Side-chain substitutions in an antibody Fv against SsgA

The target was the sporulation and cell division protein SsgA from Kitasatospora: MRTCVERHLPVHVFGAAGGRRVMILDYRPFDPYAVRLAFPHAAVTWTVARDLLTAGLAGPAGDGTVRIRPWPNGRIRLAFRGADGTRATVLAPTSALAEFLAATHTLVPRAPNPATRPSPPTRPRSSPPPRT

The starting antibody Fv was: VH: QVQLVQSGAEVKKPGASVKVSCKASGYDFTESAINWVRQATGQGLEWMGWMYPRDGNTGYAQKFQGRVTMTRNTSISTAYMELSSLRSEDTAVYYCARLPILDDDDDDDGEGVWGQGTTVTVSS VL: QSVLTQPPSVSAAPGQKVTISCSGSSSNIGMDYVYWYQQLPGTAPKLLIYSNSNRPSGIPDRFSGSKSGTSATLGITGLQTGDEADYYCGTLVLGGDILFVFGGGTKLTVL

Folding the sequences together gives this model.
């Protein structure tokens, strides 16, 4: 049975349920391409591609309901857009996210797999509205 | 058009409270924070705090902690700032504004929109 | 007291270039994005530059912004008499209770 990787990160949240919060990073080797980002204060969990988080360490990544990018002062910015119009911006420590991703890559090495979806899943059941 | 329209001028005595309103139109009021900024005559801009209309969450500058309350009524798209225990140095123009604080909107529509200002005069 | 230092005033003739500095610390300007606001006499401020160097729609390209280390600079070229205004820098502060801060402001006089 493979070990999961879990880290609790202190974050600043702006927008919905904002304040100084904890973001929980959860990686499960039997679902090797996904990372769960849990926000206990709001009782919400996002499922995001591991490769998206990795790309966000180097530059802007994502283009849907989850975007990630480097931010000044040793931070990484995650922006979440819920289907109900809820917005939240999260500033997390870059070094803590990078250490978490390194630990996940020790369990399941990164592969150059173009079939891996880089698009993040949305917050529980959102999908984009049809274009007009 | 994105607009923020504020309530009219107020004259108050020291020790009173003032409540300034800010009505938003032209966008979904619940999607962006409202910031409050004041400016005494001949002085610079002073940020007071923000309020997120969807849940009413707030963050206040330390100087105003305990004296300011920022609220909203989402059914009429209106934000409020109440300042209590007024002093003569609280005489200022008070603005509501949408500031680009950590909002990750890929376009700039509605960014930098300010209300017209509300003059509050505190005099004996 | 502002934690962002701007010169109290600058002046230049029409057609000239002017720069306005904004000095901070590694805990704000050295570490976060800088915004610039223009306040024409008797009016509310307006966003001029966001995220160090970006112009909102409708702001002409003779207005420019840059950031280096703990300093930011607003540049105005082709100076016009209508540019006479107060200019404020602003940035995010993620410590204690201050979430945003403005500089003390710079009065631009066009001679």

The site was a stretch of target strands and adjoining loops, where hydrophobic Phe14, Trp71 and Leu91 lay among many arginines, including Arg67, Arg69, Arg77 and Arg87. Residues are numbered sequentially along each chain, not by an antibody scheme. All structures and binding effects here were computed rather than measured.

The first variant put methionine in place of heavy-chain Tyr52, glutamate in place of heavy-chain Asp105 and asparagine in place of heavy-chain Asp106. Put simply, it was predicted to stick less tightly, and the start remained the running best. In CDR-H2, Tyr52 had rested against target Gly15 and Ala16 and hydrogen-bonded to the backbone of target Arg87, while the two aspartates made little contact. Methionine lacks both ring and hydroxyl, a plausible cause, though the variant could not be placed reliably.

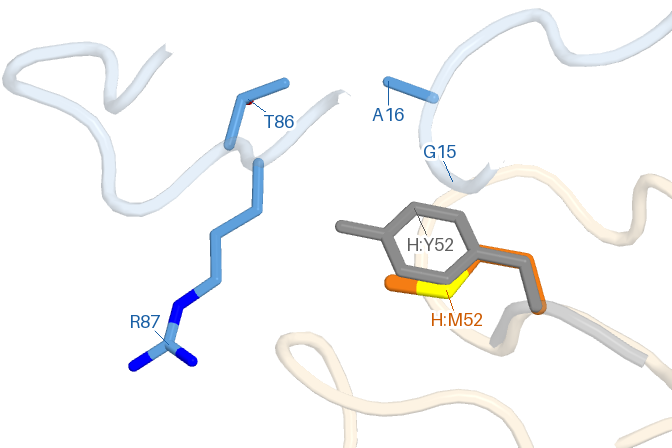
Methionine (orange) in place of heavy-chain Tyr52 (gray), laid onto the earlier pose, with target Gly15, Ala16 and Arg87 (blue). In every panel, a dashed line is a polar contact in that particular model; some don't hold up in repeat predictions, and the text doesn't count them.

The next variant had tyrosine in place of heavy-chain Ser32, serine in place of light-chain Met31 and aspartate in place of light-chain Gly96. With these substitutions, predicted affinity climbed, and all three were carried forward. The tyrosine, in CDR-H1, lay against target Arg87, where serine had found no steady partner. Light-chain Ser31 kept methionine's contact with target Asn73 and added a backbone hydrogen bond to target Arg75. Light-chain Asp96 bonded backbone to backbone with target Arg20, which glycine had only grazed. Any of these could have helped.

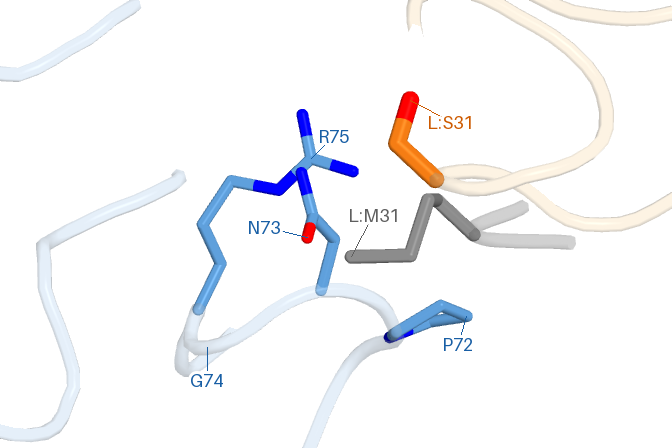
Serine in place of light-chain Met31, with target Asn73 and Arg75.

Asparagine then went in place of heavy-chain Arg54, and aspartate in place of heavy-chain Leu102. With these installed, the Fv was expected to be a far inferior binder and was set aside. Arg54 had hydrogen-bonded to target Asp84 and Thr86, and Leu102, in CDR-H3, had nestled among target Phe14, Trp71, Thr89 and Leu91. No dependable complex emerged, but burying a charge in that largely hydrophobic patch was probably costly.

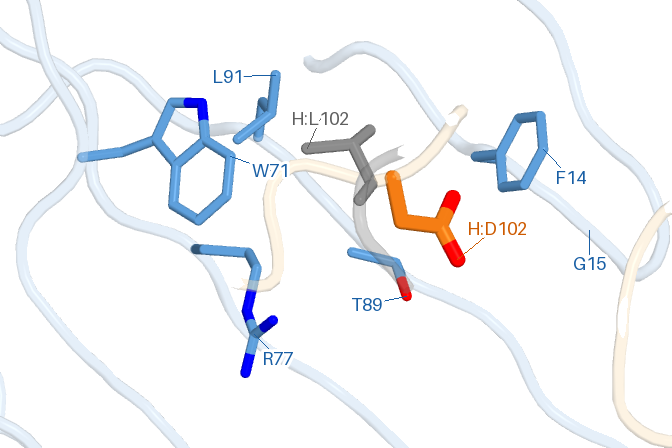
Aspartate in place of heavy-chain Leu102, laid onto the earlier pose, with target Phe14, Trp71, Thr89 and Leu91.

A variant with glutamate in place of heavy-chain Asp103 and valine in place of light-chain Ser31 was built from the running best. It was the stronger binder in the prediction, and both substitutions were kept. Asp103 had made no steady contact, whereas glutamate, one methylene longer, formed a salt bridge with target Arg87. The valine lost the backbone bond to target Arg75 and only brushed target Pro72 and Asn73. The contacts suggested that the acid's reach helped, but it was not tested alone.

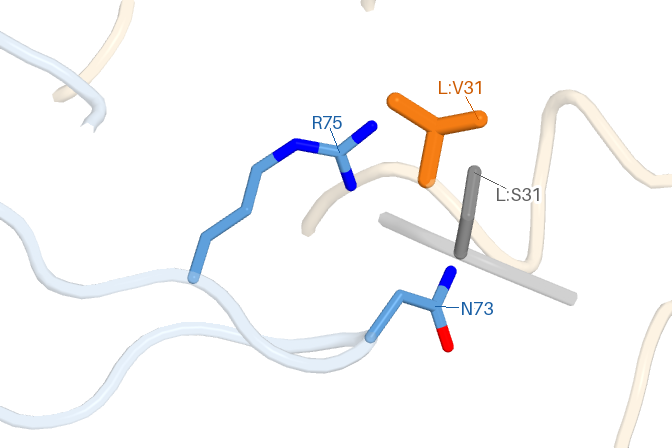
Valine in place of light-chain Ser31, with target Asn73 and Arg75.

Next, the heavy chain received leucine in place of Tyr32, phenylalanine in place of Trp50 and proline in place of Asp104. The computed verdict was a large loss in affinity, and none was kept. Tyr32 had touched target Arg87, Trp50 had touched target Phe14, and Asp104 had formed salt bridges with target Arg67 and Arg77. Proline removes that charge and constrains the backbone, which may have mattered, although the new pose was uncertain.

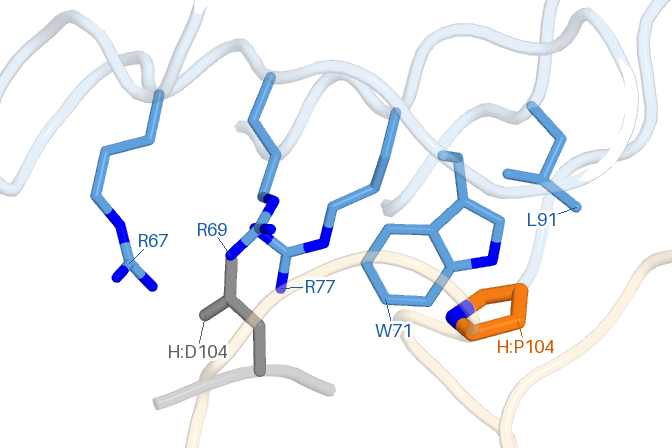
Proline in place of heavy-chain Asp104, laid onto the earlier pose, with target Arg67, Arg69 and Arg77.

Another variant combined histidine in place of heavy-chain Ile101, tyrosine in place of heavy-chain Leu102 and arginine in place of light-chain Tyr33. In short, it was predicted to hold far less tightly and was dropped. Both heavy-chain residues had contacted target Phe14, while Tyr33 had hydrogen-bonded to target Arg69 and leaned on target Trp71 and Pro72. Without a trustworthy pose, crowding by the polar rings and repulsion from target Arg69 remained only possible explanations.

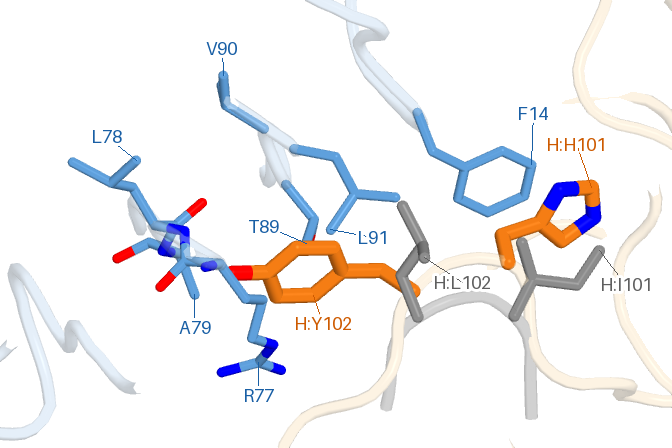
Tyrosine and histidine in place of heavy-chain Leu102 and Ile101, laid onto the earlier pose, with target Phe14, Thr89 and Leu91.

Phenylalanine was tried in place of heavy-chain Leu102, with tyrosine in place of light-chain Asp96. Where these were made, modelled affinity fell sharply, so the running best stood. Phenylalanine touched target Phe14 but lost leucine's contacts with target Trp71, Arg77, Thr89 and Leu91, suggesting that shape mattered as well as hydrophobicity. The tyrosine also gave up a salt bridge that Asp96 had by then formed with target Arg20.

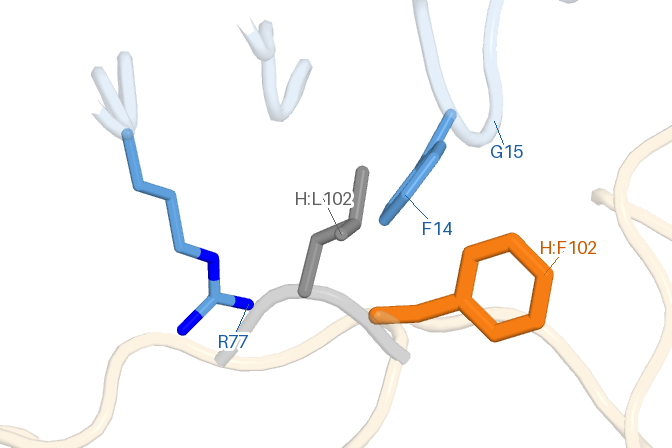
Phenylalanine in place of heavy-chain Leu102, the old binder laid onto the new pose, with target Phe14, Gly15 and Arg77.

Aspartate in place of heavy-chain Glu31 was paired with valine in place of light-chain Tyr33. With both installed, the Fv was predicted to be a much poorer binder, and neither was retained. Glu31 had formed a salt bridge with target Arg81 and contacted target Gly85 and Arg87. The shorter acid may have fallen short, and valine cannot supply tyrosine's side-chain hydrogen bond to target Arg69, but no reliable structure was available to check.

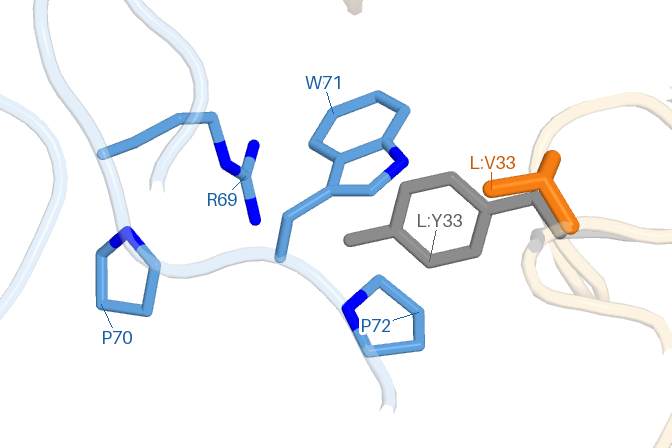
Valine in place of light-chain Tyr33, laid onto the earlier pose, with target Arg69, Trp71 and Pro72.

The running best was next given valine in place of heavy-chain Ile101, isoleucine in place of light-chain Val31 and glutamate in place of light-chain Asp97. This was computed to be much the weaker binder and was discarded. Ile101 had rested on target Phe14, while the light-chain pair had scarcely reached the target. The variant had no convincing pose, and the old contacts did not explain so large an effect from such conservative changes.

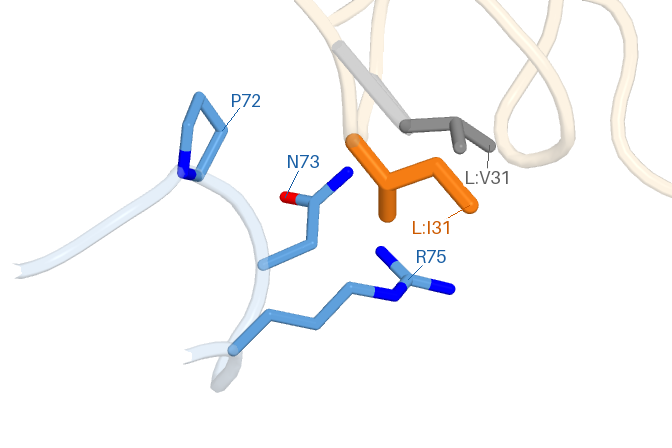
Isoleucine in place of light-chain Val31, laid onto the earlier pose, with target Pro72, Asn73 and Arg75.

Then came glutamine in place of heavy-chain Glu31, valine in place of light-chain Asp32 and tryptophan in place of light-chain Tyr33. The prediction read as a large loss in affinity, leaving the running best unchanged. Asp32 had only skimmed target Trp71 and Pro72. Neutral glutamine could not keep the salt bridge to target Arg81, and tryptophan is bulkier than tyrosine and lacks its hydroxyl. Either might have hurt, but the binding geometry was unresolved.

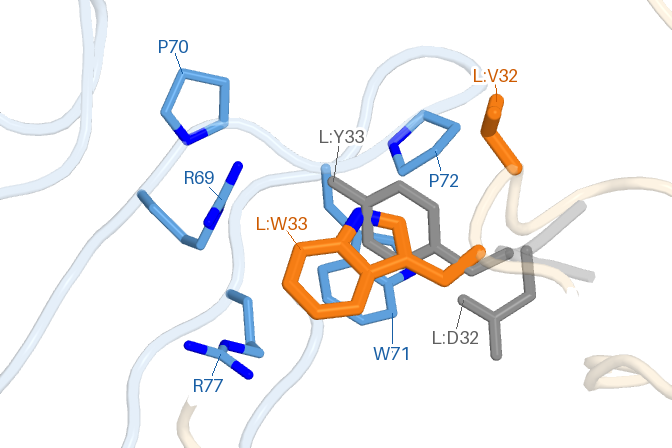
Tryptophan and valine in place of light-chain Tyr33 and Asp32, with target Arg69, Trp71 and Pro72.

In the light chain, serine went in place of Val31 and tyrosine in place of Phe100. Put simply, the pair was predicted to make the Fv stick far more tightly, and it became the running best. Light-chain Ser31 made a backbone hydrogen bond to target Trp71, and light-chain Ser26 gained one to target Asn73, so CDR-L1 may have settled better. Neither aromatic residue at light-chain position 100 touched the target steadily, though an indirect contribution was possible.

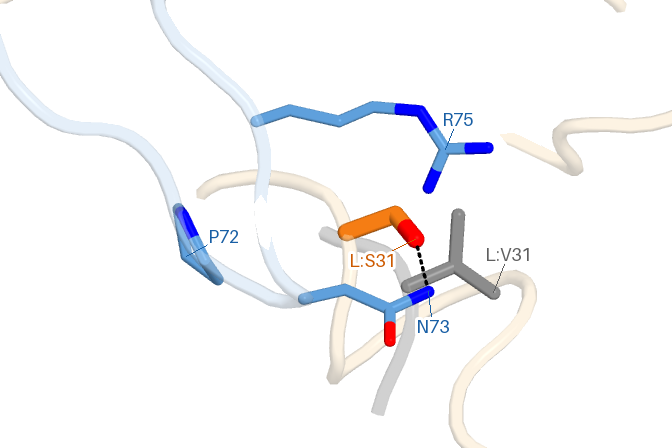
Serine in place of light-chain Val31, with target Pro72, Asn73 and Arg75.

Arginine was put in place of both heavy-chain Asp104 and light-chain Gly30. Here computed affinity dropped steeply, and neither was kept. Asp104 had paired with target Arg67 and Arg77, but its replacement found no steady contact, probably because like charges repel. Heavy-chain Asp105 took over those salt bridges, while heavy-chain Asp107 lost its own to target Arg77. Light-chain position 30 stayed marginal, and nearby Ser26 lost its bond to target Asn73.

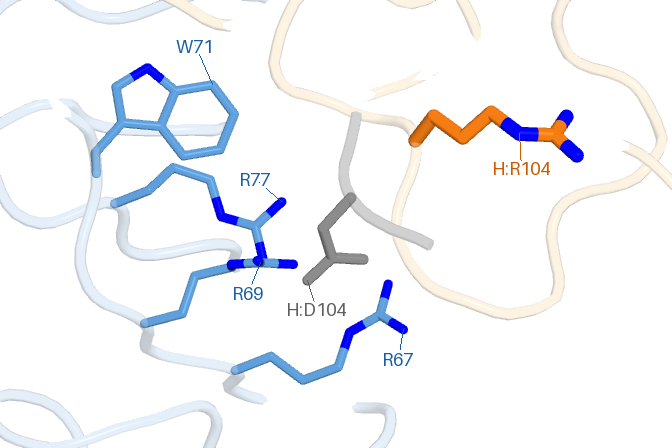
Arginine in place of heavy-chain Asp104, with target Arg67, Arg69, Trp71 and Arg77.

In CDR-H2, phenylalanine went in place of heavy-chain Tyr52 and isoleucine in place of heavy-chain Asn57. So equipped, the Fv was modelled as a far inferior binder and was not pursued. The original residues had hydrogen-bonded to the target backbone at Arg87 and Gly18, respectively, which neither nonpolar side chain could do. The Fv adopted a different pose, with the phenylalanine against target Pro70, Trp71 and Pro72, so those bonds may have helped orient it.

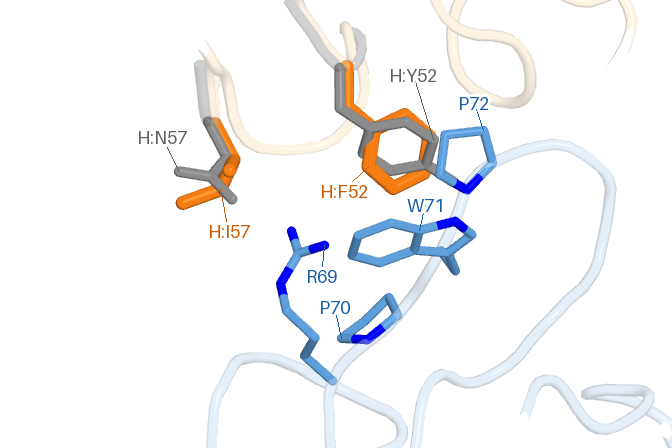
Phenylalanine and isoleucine in place of heavy-chain Tyr52 and Asn57, the old binder laid onto the new pose, with target Arg69 through Pro72.

A variant with serine in place of heavy-chain Glu31 and leucine in place of light-chain Tyr33 followed. It was by far the weaker binder in the prediction, and the running best stood. Serine hydrogen-bonded to the backbone of target Gly85, and leucine lay against target Trp71 and Pro72. However, the salt bridge to target Arg81 and the hydrogen bond to target Arg69 were gone, and the new contacts apparently did not compensate.

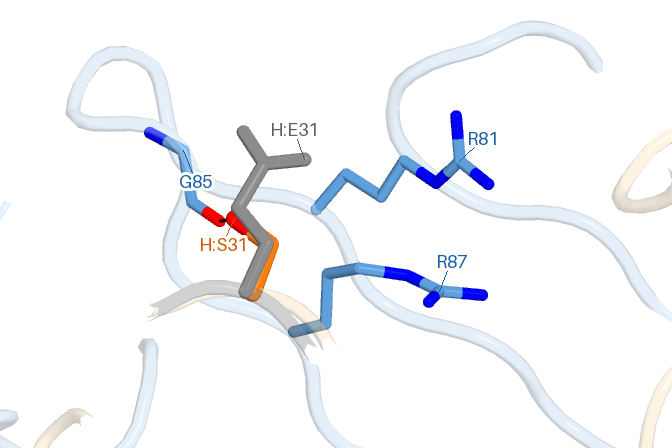
Serine in place of heavy-chain Glu31, with target Arg81, Gly85 and Arg87.

Isoleucine in place of heavy-chain Leu102 came with arginine in place of light-chain Ser26. The calculation pointed to a large loss in affinity, and both were left behind. Isoleucine still reached the hydrophobic patch but lacked leucine's backbone hydrogen bond to target Arg77, and the arginine lost serine's bond to target Asn73. Heavy-chain Ala33 and Trp50 also left target Phe14. These losses seemingly outweighed new salt bridges from heavy-chain Asp104 to target Arg81 and Arg87.

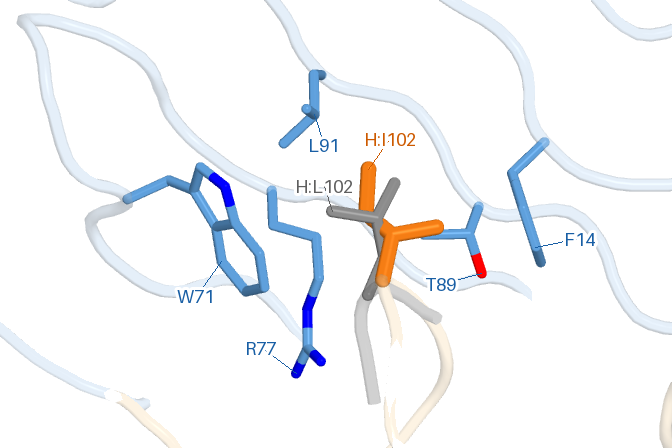
Isoleucine in place of heavy-chain Leu102, with target Phe14, Trp71, Arg77 and Leu91.

The heavy chain also received aspartate in place of Ala33 and glutamate in place of Asp106. In plain terms, this variant was expected to stick far less tightly, and it was dropped. Ala33 had sat against target Phe14, whereas aspartate bonded to the backbone of target Ala16. The pose shifted, and heavy-chain Trp50 and Tyr52 lost their packing, perhaps because a charge suited that spot poorly. Heavy-chain position 106 made little contact either way.

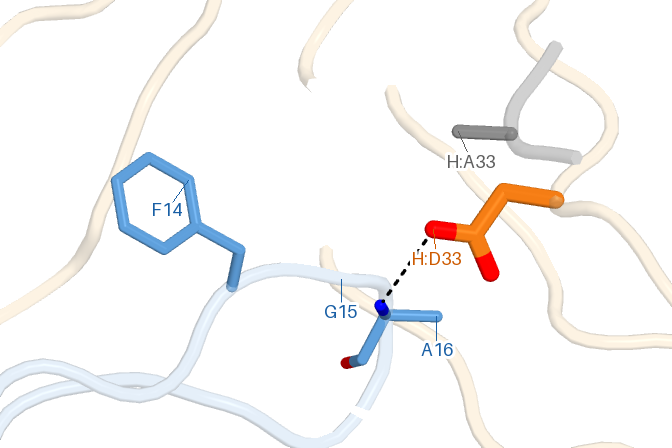
Aspartate in place of heavy-chain Ala33, with target Phe14, Gly15 and Ala16.

The best design overall, predicted to bind far better than the start, was: VH: QVQLVQSGAEVKKPGASVKVSCKASGYDFTEYAINWVRQATGQGLEWMGWMYPRDGNTGYAQKFQGRVTMTRNTSISTAYMELSSLRSEDTAVYYCARLPILEDDDDDDGEGVWGQGTTVTVSS VL: QSVLTQPPSVSAAPGQKVTISCSGSSSNIGSDYVYWYQQLPGTAPKLLIYSNSNRPSGIPDRFSGSKSGTSATLGITGLQTGDEADYYCGTLVLGDDILYVFGGGTKLTVL

Its heavy chain carried tyrosine in place of Ser32 and glutamate in place of Asp103. Its light chain carried serine in place of Met31, aspartate in place of Gly96 and tyrosine in place of Phe100. Its interface was modelled with confidence.

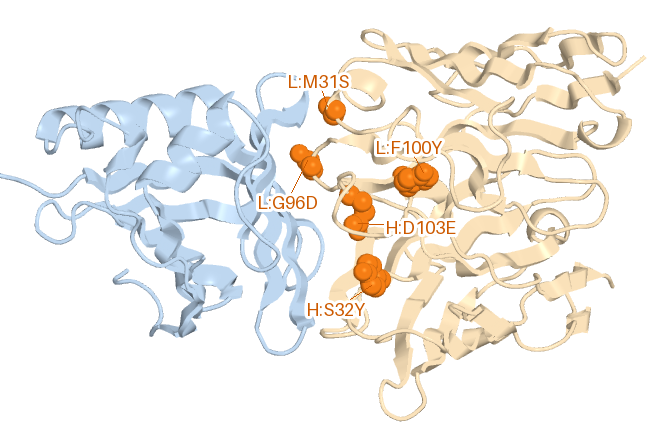
The final complex, with the target pale blue, the binder pale orange and side chains differing from the start as orange spheres.

Because substitutions came in groups, preferences at single positions remained inferences. The predictions favored a closely fitted hydrophobic center, with heavy-chain Leu102 against target Trp71, Thr89 and Leu91, and heavy-chain Ala33, Trp50 and Ile101 around target Phe14. Around it they favored acids facing the target's arginines: heavy-chain Glu31 for Arg81, heavy-chain Glu103 for Arg87, heavy-chain Asp104 and Asp107 for Arg67 and Arg77, and light-chain Asp96 for Arg20. They also favored tyrosine at heavy-chain positions 32 and 52 and light-chain position 33, hydrogen bonds from heavy-chain Arg54 and Asn57, and small serines at light-chain positions 26 and 31 in the final setting. They argued against charged, aromatic or beta-branched replacements for heavy-chain Leu102, an acid at heavy-chain position 33, removing the acids that met arginines, and trading away the hydrogen-bonding tyrosines.